The target was the bacterial phosphocarrier protein HPr.

HPr sequence: MSNVAPSAQAVLNICNQRGLHARASAKFVKLASEFESEIQVTRDGVTVDARSIMGLLMLGAGIGCGVEVKAEGPDAAEAVAALTDLVARRFDEDQ

Starting antibody Fv, numbered sequentially along each chain: VH: QVQLVQSGAEVKKPGASVKVSCKASGYTFKFFSIHWVRQAPGQGLEWMGYISPYDDETKYNEKFKGKATMTSDTSASTAYMELSSLRSDDTAVYYCARIETNGAFLFYWGQGTTVTVSS VL: DIVMTQSPSTLSASVGDRVTITCKASQSVSNYLAWYQQKPGKAPKLLISDASKLQSGVPSRFSGSGSGTEFTLTISSLQPDDFATYFCQQAHSTPYTFGQGTKLEIK

All structures and effects described here were computed, so each outcome reflects a prediction and not a laboratory measurement.

The first variant was VL Y96D in CDR-L3, where the tyrosine only grazed HPr R89 and R90. It was predicted to boost binding over the starting design. The aspartate formed a salt bridge with HPr R90, and VL T94 gained a hydrogen bond to the same arginine, although some other CDR-L3 contacts were lost. Placing a negative charge beside a positive one probably explained the gain, and this variant became the baseline.

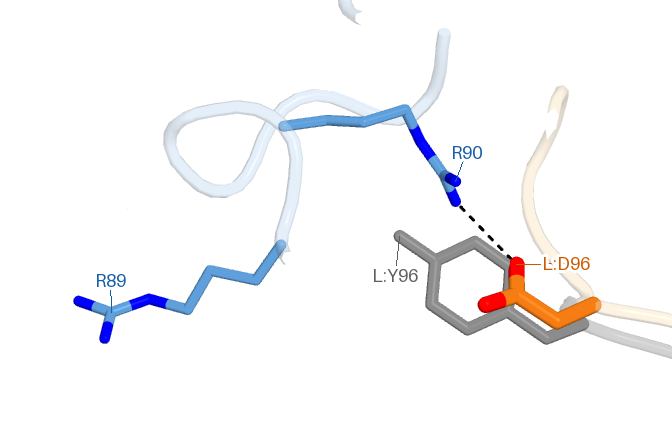
VL Y96D is shown beside HPr R89 and R90, with the old side chain in gray, the new one in orange and target residues in blue. Here and below, any dashes link polar atoms that lie close in one sampled model; the discussion ignores those that don't recur across predictions.

VH S33E changed a CDR-H1 serine that hydrogen-bonded to HPr D85 and R89 and also held D85 through its backbone. Predicted binding diminished sharply, and the mutation was dropped. The variant could not be placed reliably on the target, so its contacts were unknown. A longer, negative side chain may have been both crowded and repelled by HPr D85.

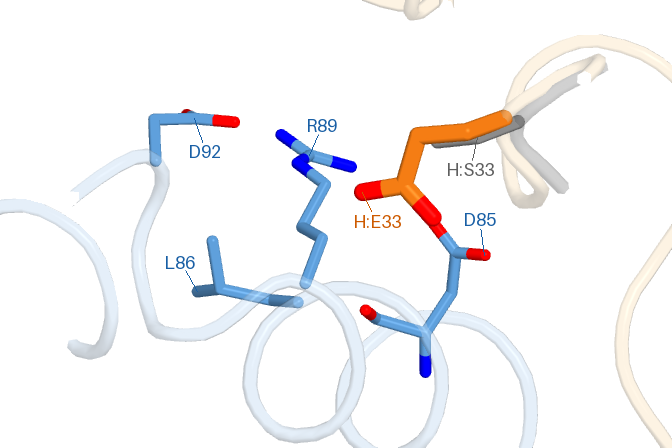
VH S33E is laid onto the earlier design's pose, with HPr D85, L86, R89 and D92.

In CDR-L3, VL A91S added a hydroxyl to a residue whose backbone hydrogen-bonded to HPr R90. Binding was predicted to stay about the same, so the baseline stood. Serine kept the bond, as might be expected of a contact made by the main chain.

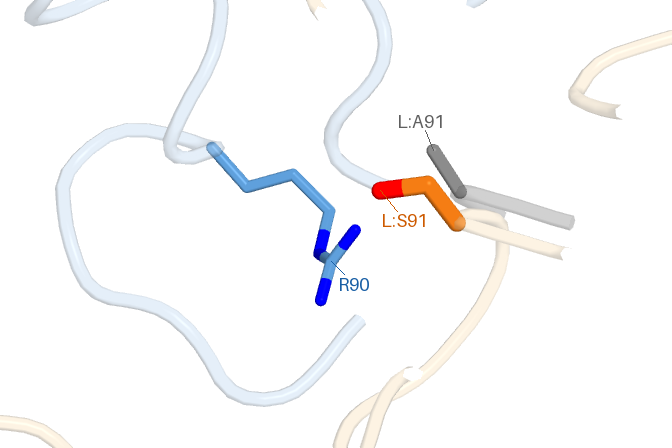
VL A91S is shown next to HPr R90.

VL T94W replaced a CDR-L3 threonine that hydrogen-bonded to HPr R90 and to the backbone of HPr D94, against which it also rested. The mutation was predicted to boost binding and joined the baseline. Tryptophan lay against HPr R89, R90 and D94 and hydrogen-bonded to the backbone of E93. Arginines offer broad surfaces to an aromatic ring, and this packing probably outweighed the polar contacts given up.

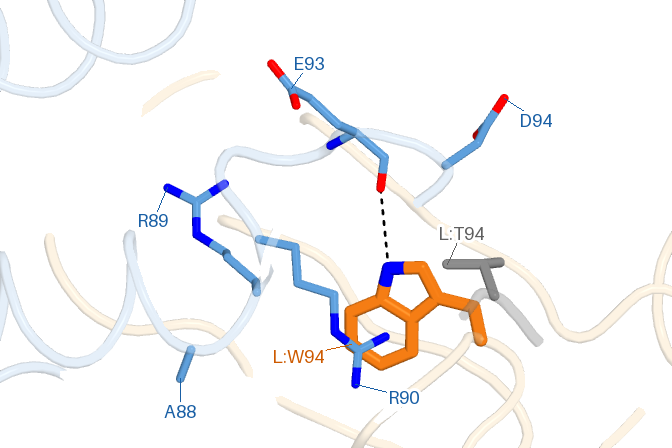
VL T94W is shown among HPr A88, R89, R90, E93 and D94.

VH E57N+A104I altered two loops. The CDR-H2 glutamate touched HPr D92 despite their shared negative charge, while the CDR-H3 alanine sat against HPr A88. Together the mutations were predicted to diminish binding, and neither was kept. Asparagine hydrogen-bonded to HPr D92, isoleucine still met A88, and VL Y32 gained a bond to the backbone of HPr G64. These seemingly favorable contacts did not explain the decline, and neither mutation could be blamed alone.

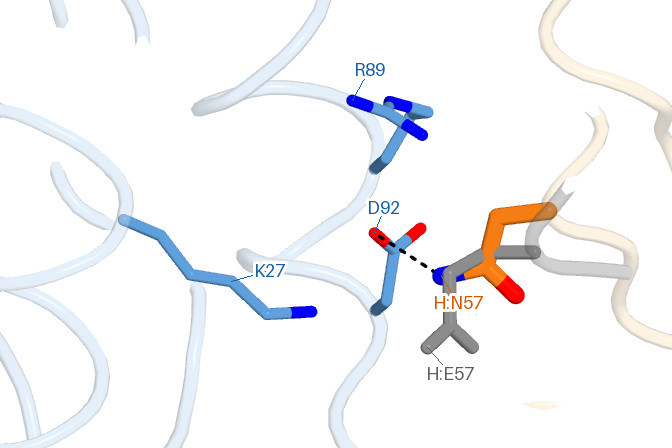
VH E57N is shown with HPr K27, R89 and D92.

VH T101R+N102D changed neighboring CDR-H3 residues at the edge of the interface. The threonine lightly brushed HPr A81 and T84, and the asparagine HPr A10, V80 and T84. A boost in binding was predicted, and both mutations entered the baseline. The new side chains remained marginal contacts. Elsewhere, VH Y54 gained a hydrogen bond to the backbone of HPr K30, while VL Y32 lost its hold on HPr I14 and C15. The benefit may have been indirect, perhaps through loop shape, and could be credited only to the pair.

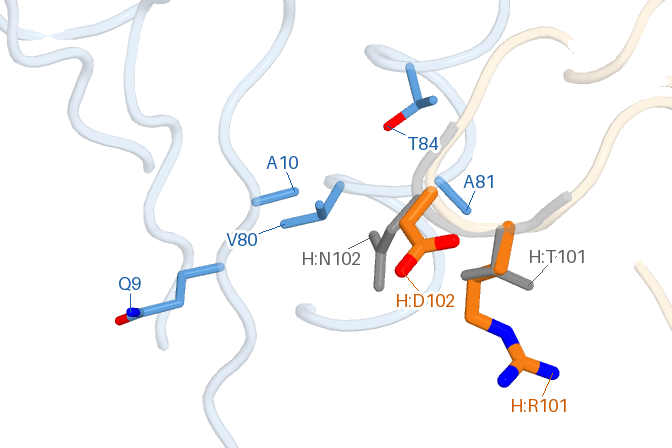
VH T101R+N102D is shown with HPr Q9, A10, V80, A81 and T84.

VH Y50R replaced a CDR-H2 tyrosine that leaned on HPr R89 and hydrogen-bonded to D92. This was predicted to diminish binding greatly, so tyrosine stayed. Arginine formed a salt bridge with HPr D92 and a bond to the backbone of R89, but it also brought its positive charge close to that of R89. VH F32, E57 and K59 lost contacts as well. Repulsion and the missing ring probably cost more than the salt bridge returned.

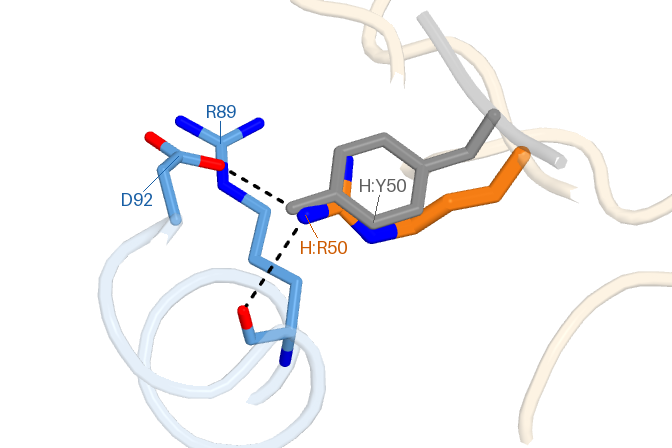
VH Y50R is shown beside HPr R89 and D92.

In the same loop, VH Y54N shortened a residue that covered HPr K30, L31 and E34 and hydrogen-bonded to E34 and the K30 backbone. Predicted binding was again much diminished, and the variant was set aside. Asparagine hardly reached HPr L31 and E34, and VH F31 lost its packing against both. New contacts elsewhere, including a salt bridge from VH D55 to HPr R89, did not compensate. This stretch of helix seemed to need the tyrosine's reach and breadth.

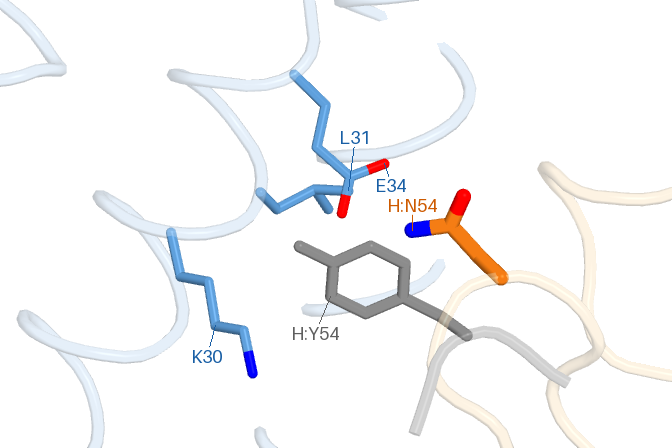
VH Y54N is shown with HPr K30, L31 and E34.

VH S33H put a ring in place of the CDR-H1 serine, which in this baseline bonded to HPr D85 through both backbone and side chain. The prediction was for strongly diminished binding, and serine was retained. Histidine kept the bonds to HPr D85, added one to D92 and pressed against D85 and R89. However, VH S52 lost its bond to HPr R89, and VL W94 came away from HPr R89 and R90. As with glutamate, the likely problem was too much bulk for the space.

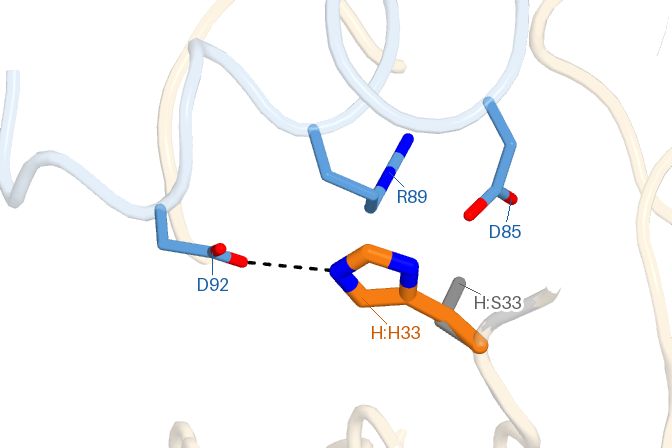
VH S33H is shown among HPr D85, R89 and D92.

VH F31Y added a hydroxyl to the CDR-H1 phenylalanine nestled against HPr L31, E34 and F35. It was predicted to diminish binding severely and was not adopted. Tyrosine still touched HPr L31 and F35 but traded E34 for E78 and A82. The salt bridges from VH K30 to HPr E34 and from VH E57 to HPr K27 disappeared, as did a VH Y54 hydrogen bond. Fitting a polar tip into a largely hydrophobic patch may have shifted the surrounding loops.

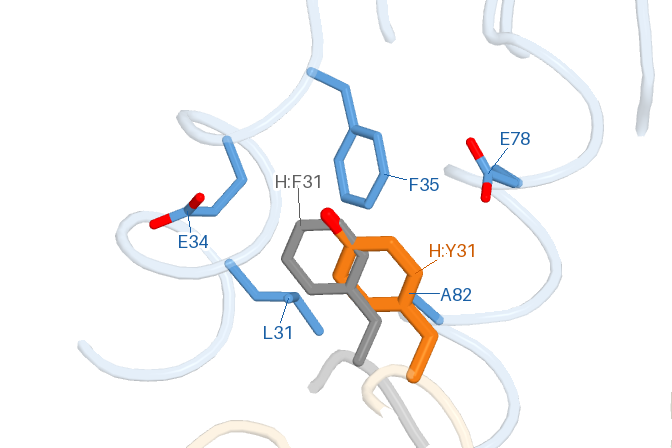
VH F31Y is shown with HPr L31, E34, F35, E78 and A82.

VH S52A+R101T removed a CDR-H2 hydroxyl that bonded to HPr R89 and restored threonine in CDR-H3, where arginine had skimmed HPr A81 and T84. Predicted binding was essentially unchanged, and the baseline was kept. Alanine rested against HPr R89, while threonine remained peripheral. This suggested that neither the serine's bond nor the VH arginine was essential, although opposing effects could have cancelled.

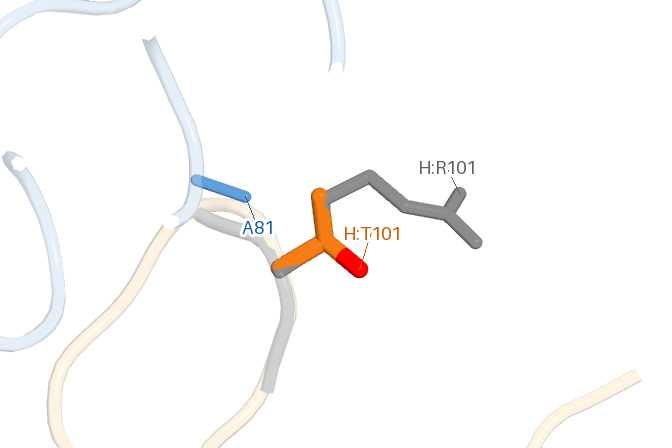
VH R101T is shown near HPr A81.

VH S52E placed an acid at the same CDR-H2 position, again replacing the serine bonded to HPr R89. It was predicted to diminish binding and was discarded. Glutamate made a salt bridge with HPr R89 but came close to the negative D92. VH K59 lost its bond to the HPr D92 backbone, and VL D96 its bridge to HPr R90. With VH D55 and E57 already nearby, the site probably suited a small neutral residue better than another acid.

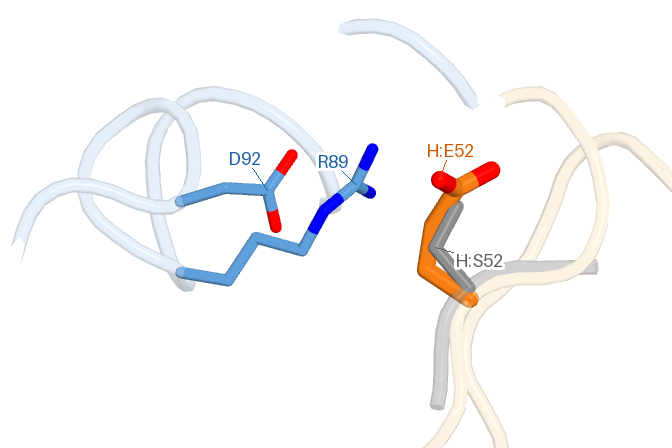
VH S52E is shown beside HPr R89 and D92.

VL D96Y restored the original CDR-L3 tyrosine in place of the aspartate paired with HPr R90. Little change in binding was predicted, and aspartate stayed in the baseline. Tyrosine hydrogen-bonded to the backbone of HPr A88, which may have offset the lost salt bridge. Aspartate's earlier advantage thus seemed to depend on context, since VL W94 and the CDR-H3 pair had arrived in the meantime.

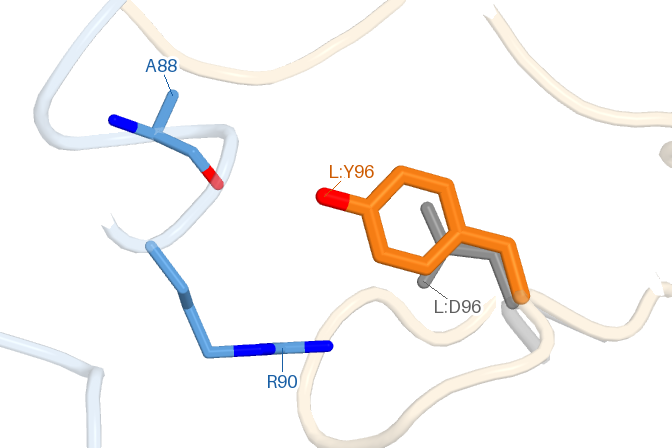
VL D96Y is shown with HPr A88 and R90.

VH F32Y+S33G changed adjacent CDR-H1 residues: a phenylalanine lying on HPr E78, A81 and A82, and the serine bonded to HPr D85. The pair was predicted to diminish binding by a wide margin and was not carried forward. Tyrosine contacted HPr A81 and D85, glycine kept only the backbone bond, and VH T28 and Y54 lost hydrogen bonds. The missing serine hydroxyl, a more flexible loop or the displaced ring could each have contributed.

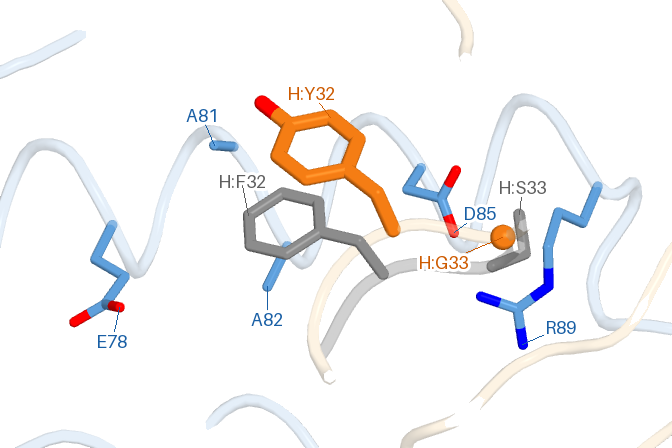
VH F32Y+S33G is shown with HPr E78, A81, A82, D85 and R89.

VH D102E lengthened a CDR-H3 acid that made only glancing contact with HPr T84. Predicted binding held steady, leaving the baseline in place. Glutamate just reached HPr Q9 and T84, so this outlying position appeared to accept either acid.

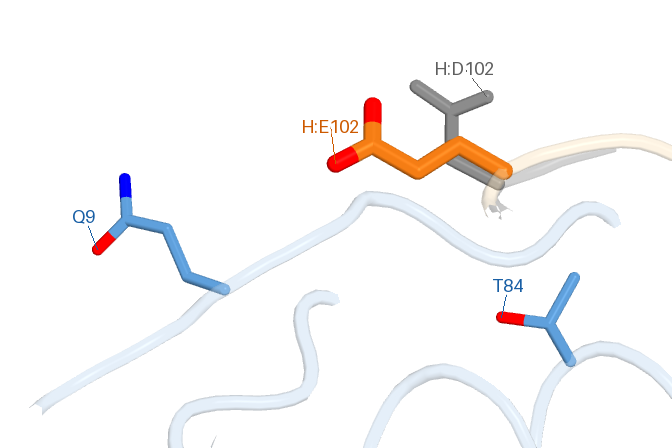
VH D102E is shown near HPr Q9 and T84.

VH A104W enlarged the CDR-H3 alanine that sat against HPr A88. Binding was predicted to diminish, so alanine remained. Tryptophan spread across HPr N13, C15, V87 and A88, while VL D96 lost its salt bridge to HPr R90. The broader contact may have come at the cost of overall fit. A preference for a small residue would also agree with the earlier variant containing isoleucine here.

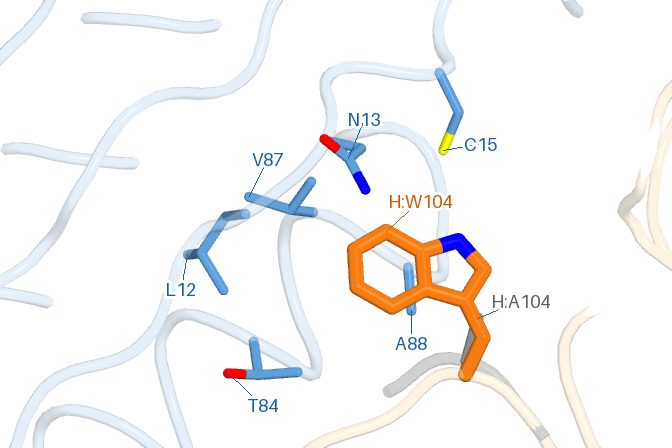
VH A104W is shown among HPr L12, N13, C15, T84, V87 and A88.

VL A91V introduced a branched side chain where the CDR-L3 backbone bonded to HPr R90. It left predicted binding about level and was not taken up. The backbone bond survived, as it had with serine, suggesting tolerance for modest side-chain changes. The salt bridge from VL D96 to HPr R90 was lost at no evident cost.

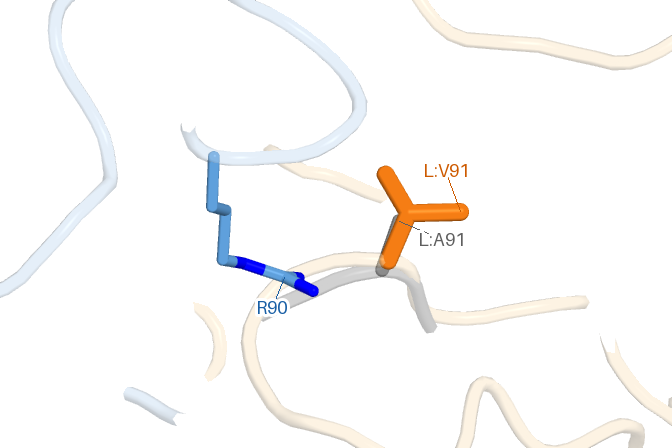
VL A91V is shown next to HPr R90.

VH F31M exchanged the CDR-H1 ring resting on HPr L31, E34 and F35 for a flexible hydrophobic chain. It was predicted to diminish binding steeply, and phenylalanine was kept. Methionine touched HPr E34 and F35 but not L31, and VH Y54, E57 and K59 lost polar contacts. Together with the tyrosine result, this suggested that the site needed both a ring's shape and a nonpolar tip.

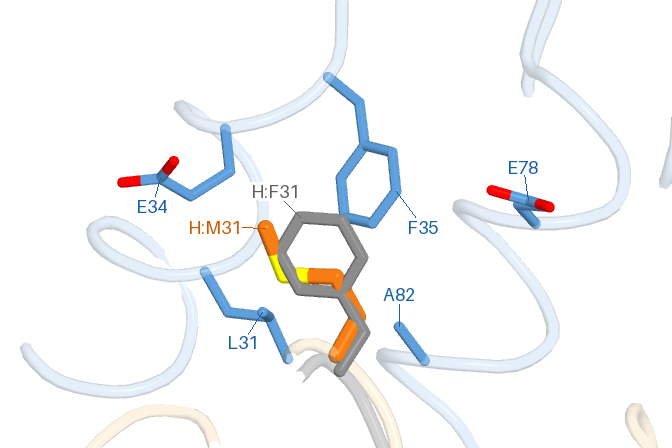
VH F31M is shown with HPr L31, E34, F35, E78 and A82.

The best design overall combined VH T101R+N102D with VL Y96D+T94W, a set predicted to boost binding greatly over the start.

Its sequence was: VH: QVQLVQSGAEVKKPGASVKVSCKASGYTFKFFSIHWVRQAPGQGLEWMGYISPYDDETKYNEKFKGKATMTSDTSASTAYMELSSLRSDDTAVYYCARIERDGAFLFYWGQGTTVTVSS VL: DIVMTQSPSTLSASVGDRVTITCKASQSVSNYLAWYQQKPGKAPKLLISDASKLQSGVPSRFSGSGSGTEFTLTISSLQPDDFATYFCQQAHSWPDTFGQGTKLEIK

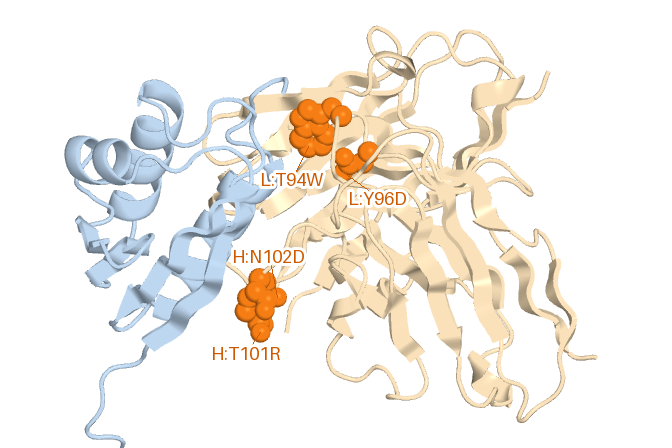
The whole final complex is shown with HPr in pale blue, the antibody in pale orange and the side chains that differ from the start as orange spheres.

Against HPr, the predictions favored aromatic anchors with small residues between them. VH F31 and Y54 covered the helical patch around HPr L31 and E34, with VH F32 alongside on HPr A81 and A82. VH Y50 and VL W94 met the charged stretch from HPr R89 to D94, each combining ring packing with a hydrogen bond. VH position 33 was best served by a serine bonded to HPr D85, and VH positions 52 and 104 by small neutral side chains. An aspartate at VL 96, facing HPr R90, helped in the starting context but later appeared dispensable. VH R101 and D102 helped as a pair, though both positions, like VL 91, allowed some variation.

The predictions disfavored altering the rings at VH 31, 50 and 54, enlarging the small residues, and adding charge at VH 50 or 52, where attraction to one of HPr R89 and D92 came with repulsion from the other. A new salt bridge or a wider contact was no guarantee of better predicted binding, and had to be weighed against what the rest of the interface lost.